Q: The target is a response regulatory domain-containing protein from Alphaproteobacteria.

Target sequence: MPLRILVVEDEMTIALMIEDMLIQLGHEVVELAMRLPRAEELARQAAFDLALLDVNLDGRKSFPVADILSARGIPFVFATGYGASGLENGYSHCPVVTKPFMMEDLKTVIDSLPLPRA

Starting minibinder: MSDDERAYNRAAQAFFVISFALKGNRSTEELFEIVYEILKKQFPEEAVEAYKNRLLARYRERKRLENQ

A model of the two together, with the target as the first chain:
Amino acid sequence: MPLRILVVEDEMTIALMIEDMLIQLGHEVVELAMRLPRAEELARQAAFDLALLDVNLDGRKSFPVADILSARGIPFVFATGYGASGLENGYSHCPVVTKPFMMEDLKTVIDSLPLPRA
Amino acid sequence: MSDDERAYNRAAQAFFVISFALKGNRSTEELFEIVYEILKKQFPEEAVEAYKNRLLARYRERKRLENQ
Repeated sequence: MPLRILVVEDEMTIALMIEDMLIQLGHEVVELAMRLPRAEELARQAAFDLALLDVNLDGRKSFPVADILSARGIPFVFATGYGASGLENGYSHCPVVTKPFMMEDLKTVIDSLPLPRA
Repeated sequence: MSDDERAYNRAAQAFFVISFALKGNRSTEELFEIVYEILKKQFPEEAVEAYKNRLLARYRERKRLENQ
């Protein structure tokens, strides 16, 4: 099922590779946010089905974005780097992929999400 | 999956791994060229080049939309 996805990632090169994986999985990246203020704005107002959130966004944690998505009932997946979990503030049980991940890892975690019914 | 698709996917995965390890204060084009030069020594050059060019095409499209 095609999903409309918000990607929050502060490195353009990584974001492009994630976007390519999502497109190959049959999804659409409708917005890309590289900084926290833009990500928060999109999380509050944009239309999409799920978000992929870098935990560390330009030196800041993305948990404020996750708070907004939770309040809207929009599912999300955290992406983390090597050797860092960084999942606190009540998010220790959220779905996670570790960068760099395989396309199959991304597919599996997305397929596991409780998505809104159309 | 064909042998060509398998080779492409392996190159794409390696590209992600190396790009993630080398990310920093480089432009998008500069990083992708560095990673391409590294990987063409270990992977079929055509597969690595095809993946690089696909990413750059997406990058240029996003820049075009940003300027509208």

A: All structures and outcomes described here are a model's predictions, plausible but unverified by experiment.

Q: What does L31I/R58K do to the binder?

A: Predicted affinity falls, so the starting design stays. Isoleucine keeps leucine's contact with target T13, but lysine loses arginine's salt bridge to target E19 and only grazes L16. That loss is the likelier cause, although the mutations come together.

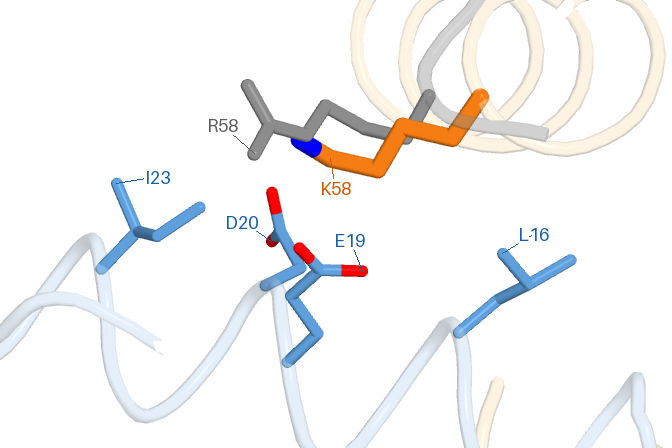
R58K, with the old side chain gray, the new one orange, and target L16, E19, D20 and I23 blue. These views use one predicted model apiece and draw its polar contacts as dashes; the text counts only contacts that most of the models share.

Q: What about T28N, in helix 2?

A: The predicted effect is negative. Asparagine hydrogen-bonds to target T13, where threonine packed. Elsewhere, binder F32 loses target L16 and binder R62 loses its salt bridge to E19, which may outweigh the new bond.

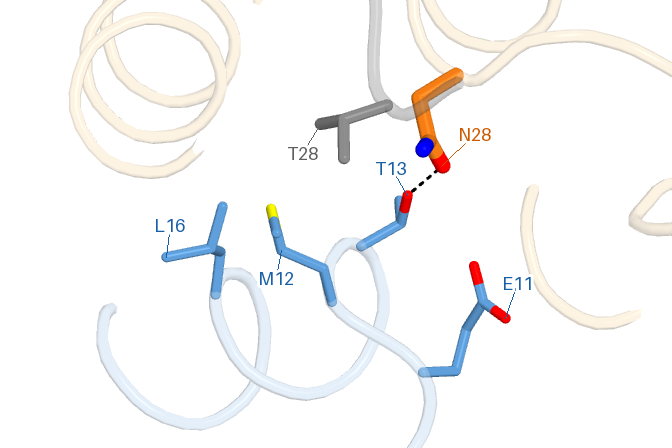
T28N beside target E11, M12, T13 and L16.

Q: And Y51H, in helix 3?

A: Predicted affinity rises, making this the best design so far. Tyrosine only skims target M17 and D20, whereas the smaller histidine rests against M17. Binder F15 also gains target T13 and M17, suggesting a closer fit despite lost contacts from binder S19 and T28.

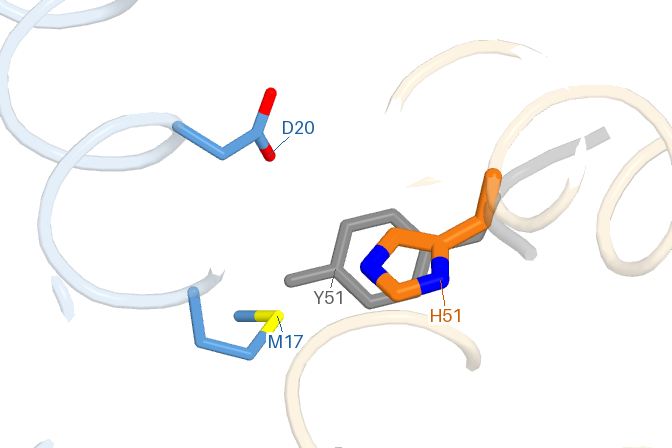
Y51H beside target M17 and D20.

Q: Building on that, what does L31Y/L55T/R62F do?

A: Predicted affinity falls sharply, with no reliable bound pose. Phenylalanine cannot reproduce R62's salt bridge to target E19, threonine offers less hydrophobic surface to target L16 and M17, and tyrosine adds bulk by target T13. Any of these could contribute.

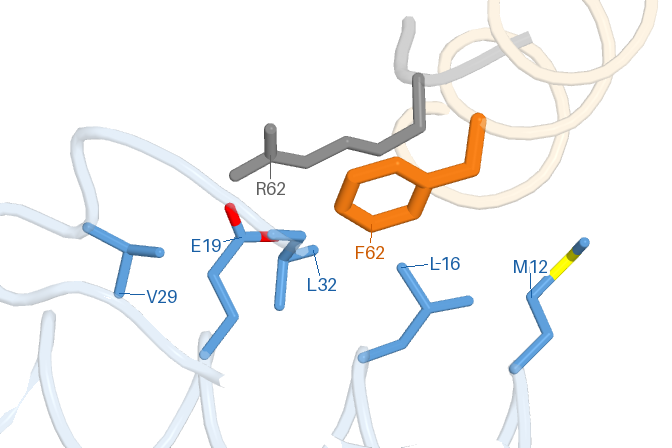
R62F with target M12, L16, E19, V29 and L32.

Q: How does F16L/F32V fare?

A: Its predicted effect is negative. Binder F16 spans target I14, M17, M21, K99, P100 and F101, while leucine retains only M21. Valine gives up F32's packing against target T13 and L16. Both smaller side chains seem to leave hydrophobic surface uncovered.

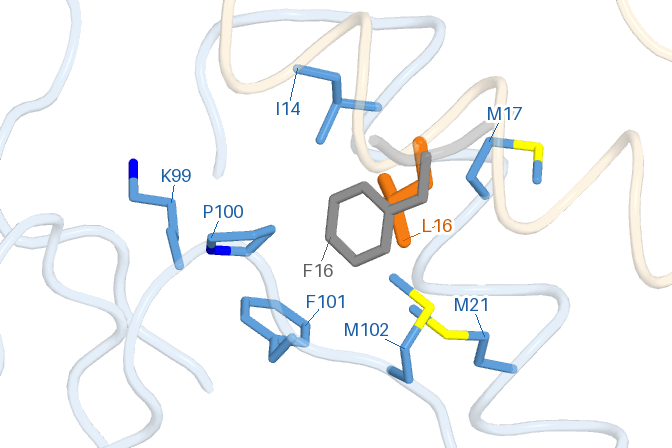
F16L among target I14, M17, M21 and K99 through M102.

Q: What happens with K23R/L31I?

A: The predicted effect is positive, and both carry forward. Arginine in the binder's loop still meets target E11, and isoleucine still meets target T13, so their own contacts don't explain the gain. Changes elsewhere may help: binder A12 reaches target M17, and binder R58 regains its salt bridge to E19.

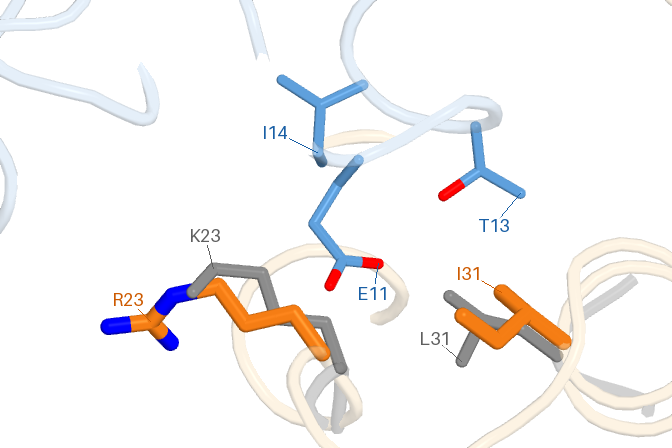
K23R/L31I beside target E11, T13 and I14.

Q: And F16M/S19G/K52F?

A: Predicted affinity rises, and this becomes the best design so far. Flexible methionine keeps target M21, P100 and F101 from phenylalanine's wider patch. Binder position 19 remains marginal, and 52 has no lasting contact before or after. Binder Y8 now lies against target M17 and M21 and hydrogen-bonds to M21's backbone. That may drive the gain, but no single mutation can be credited.

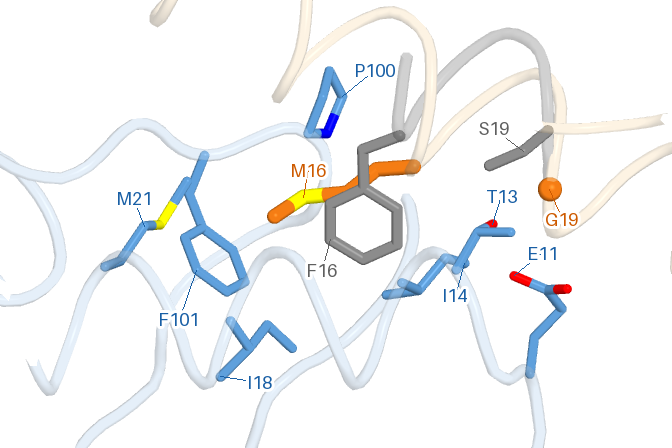
F16M/S19G, with the old binder overlaid on the new pose, near target T13, I14, M21, P100 and F101.

Q: From there, what does S27T/R58L do?

A: The predicted effect is strongly negative. Binder position 27 makes no steady contact either way. Leucine at 58 touches target E19, D20 and I23 but cannot form arginine's salt bridge, and binder Y8 loses its backbone hydrogen bond. A nonpolar group beside acidic residues is plausibly a poor match.

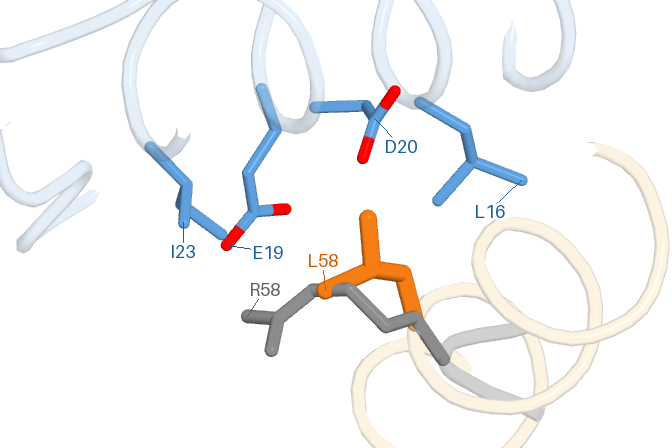
R58L beside target L16, E19, D20 and I23.

Q: What about Q13I/A50E/R58L?

A: Predicted affinity falls steeply, and the binder's placement becomes uncertain. Beforehand, Q13 touches target P100 and A50 has no steady contact. Removing R58's charge beside target E19 is again a suspect, though not isolated.

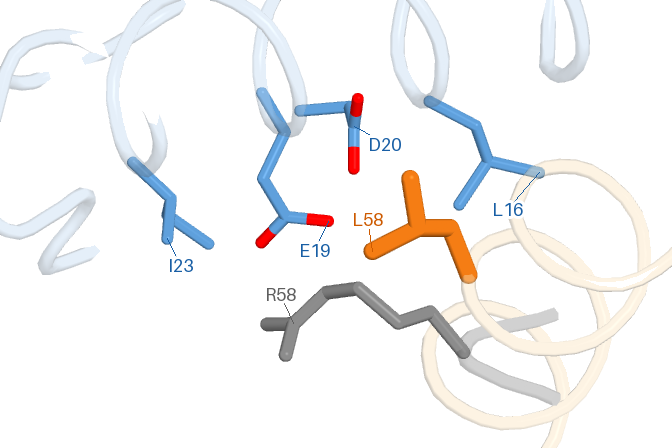
R58L overlaid on the earlier pose, with target L16, E19, D20 and I23.

Q: How does Y8K/M16I/L55H turn out?

A: It has a large negative predicted effect, leaving no dependable pose. Lysine replaces a ring that both packs and hydrogen-bonds around target D20, M21 and Q24. Branched isoleucine may fit poorly by target P100, and histidine is more polar than the leucine covering target L16 and M17.

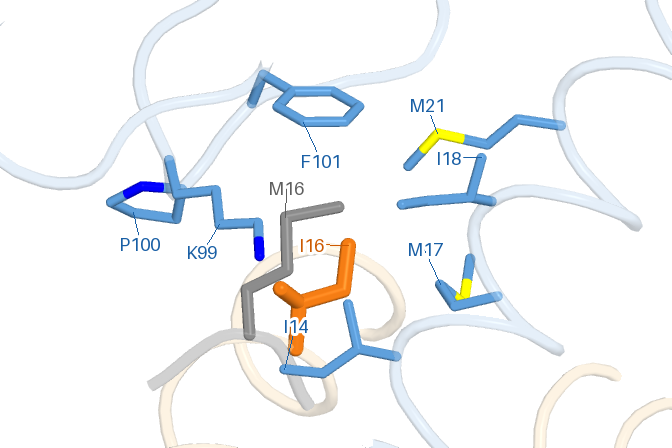
M16I overlaid on the earlier pose, near target M17, M21, P100 and F101.

Q: And R23L/I31K/Y59R?

A: Predicted affinity falls a long way, and no convincing complex emerges. The original residues touch target E11, T13, and M12 with L16, respectively. The mutations remove a positive charge near an acid and add charges at packing sites, probably mismatching both surfaces.

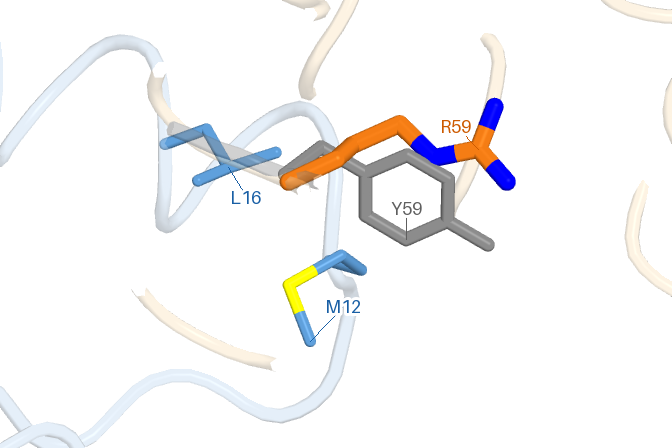
Y59R overlaid on the earlier pose, with target M12 and L16.

Q: What does R58L/Y59A/R62Q do to helix 3?

A: The predicted effect is heavily negative, with no trustworthy pose. The arginines that pair with target E19 disappear, along with the ring covering target M12 and L16. This helix likely loses much of its grip.

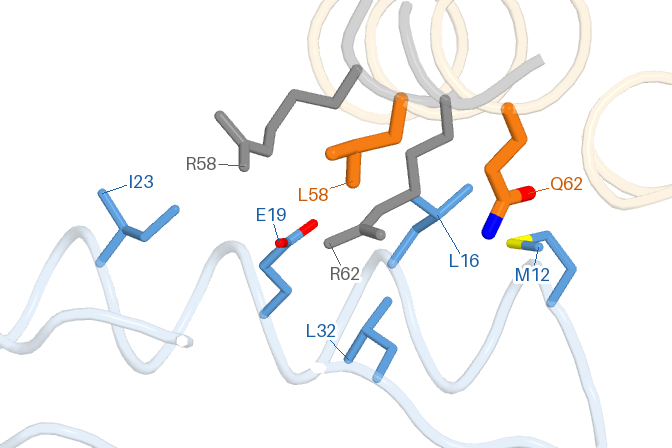
R58L/R62Q overlaid on the earlier pose, with target M12, L16, E19, I23 and L32.

Q: What comes of T28Y/L55G?

A: There is a large fall in predicted affinity, and the pose is unresolved. Tyrosine may crowd the spot where T28 meets target M12. Glycine removes L55's packing against target L16, M17 and D20 and could also loosen the helix.

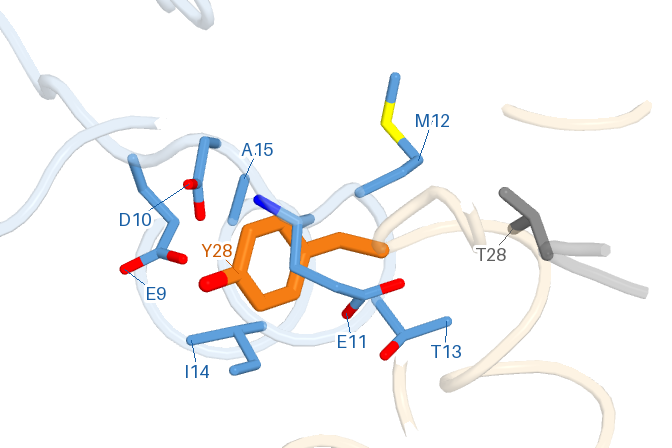
T28Y overlaid on the earlier pose, with target E9 through A15.

Q: And F15A alone?

A: Predicted affinity falls greatly, and the binder has no clear placement. F15, in helix 1, lies against target T13 and M17. This round isolates the mutation, and the likely explanation is that alanine is too small to cover that surface.

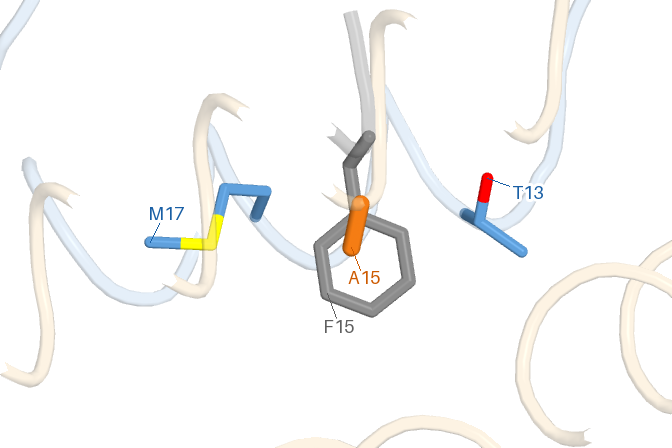
F15A overlaid on the earlier pose, with target T13 and M17.

Q: How does M16V/T28M/R62M fare?

A: The predicted effect is severely negative, and the binder settles into no credible pose. Short, branched valine may not reach target M21, P100 and F101 as M16 does, and methionine at 28 adds bulk by target M12. Methionine at 62 cannot replace arginine's salt bridge to target E19. Their separate costs are unknown.

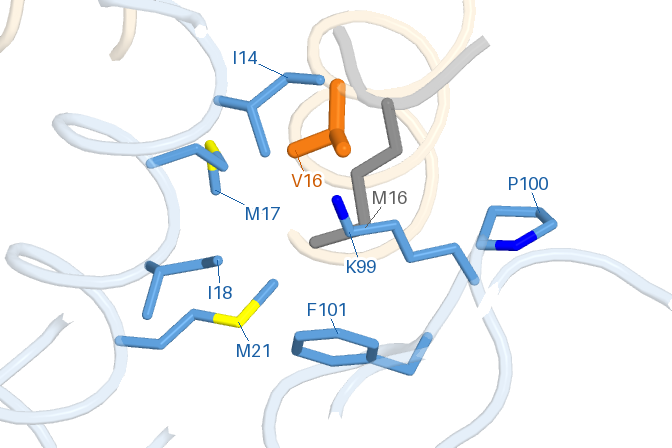
M16V overlaid on the earlier pose, near target M17, M21, P100 and F101.

Q: What about F15L/F20E?

A: Predicted affinity is essentially unchanged, so neither is kept. Leucine loses target T13 but holds M17, suggesting that hydrophobic bulk matters more here than aromaticity. Binder position 20 only brushes target I14 either way. Binder R23 gains a salt bridge to target D10, which could mask a cost.

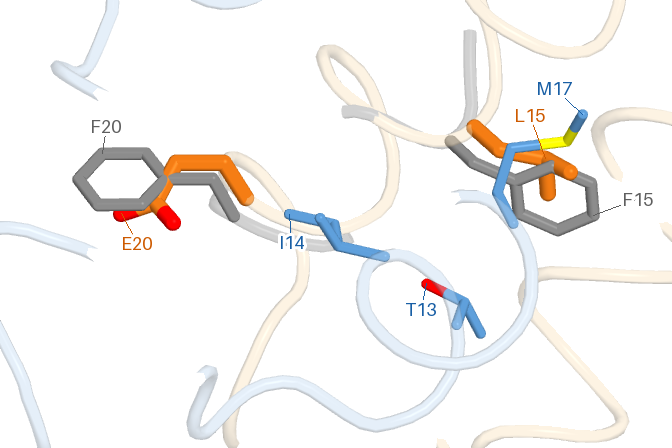
F15L/F20E beside target T13, I14 and M17.

Q: And Y8R/F32Q/R54K?

A: Predicted affinity falls by a wide margin, leaving the bound arrangement in doubt. Arginine is unlikely to match Y8's packing against target M17, M21 and M103 together with its hydrogen bonds. Glutamine puts a polar group where F32 covers target T13 and L16. Lysine keeps R54's charge but may not preserve its salt bridge to target D20. The round doesn't separate these possibilities.

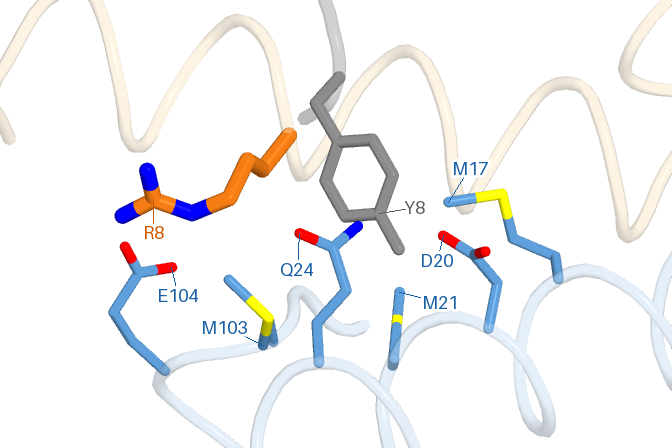
Y8R overlaid on the earlier pose, near target M17, D20, M21, Q24 and M103.

Q: Which design is best overall?

A: It is the one carrying F16M/S19G/K23R/L31I/Y51H/K52F. Its predicted affinity is far above the starting design's, and its interface is predicted with confidence.

Final minibinder: MSDDERAYNRAAQAFMVIGFALRGNRSTEEIFEIVYEILKKQFPEEAVEAHFNRLLARYRERKRLENQ

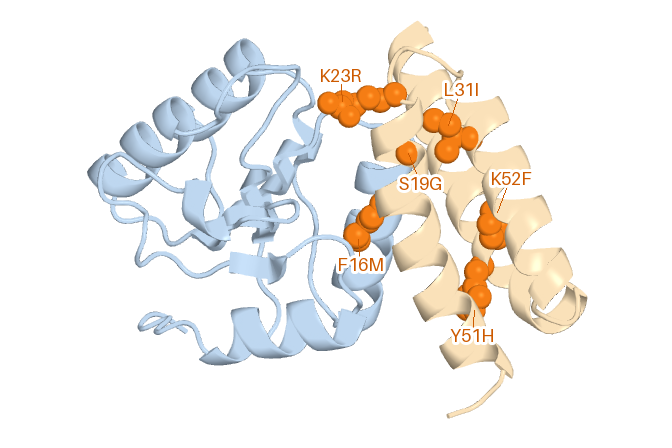
The whole final complex, with the target pale blue, the binder pale orange, and side chains that differ from the start as orange spheres.

Q: What does this target want from a binder?

A: The predictions favor hydrophobic cover along the target helix bearing M12, T13, L16, M17 and M21. Binder F15, I31, F32, L55 and Y59 supply much of it. Position 15 appears to need a sizeable nonpolar side chain, such as phenylalanine or leucine. At 16, methionine or phenylalanine links target M21 to the loop at P100 and F101. Tyrosine at 8 combines packing with hydrogen bonds to target D20, Q24 and the backbone of M21.

Beside that surface, the predictions favor arginines facing the target's acids: binder R58 and R62 pair with target E19, R54 pairs with target D20, and R23 lies against target E11.

They disfavor removing those positive charges, putting tiny or charged side chains at the hydrophobic sites, enlarging binder T28, and using branched aliphatic side chains at 16. Most of these warnings come from combined mutations, so they are less certain than those against F15A and T28N, each of which is tested alone.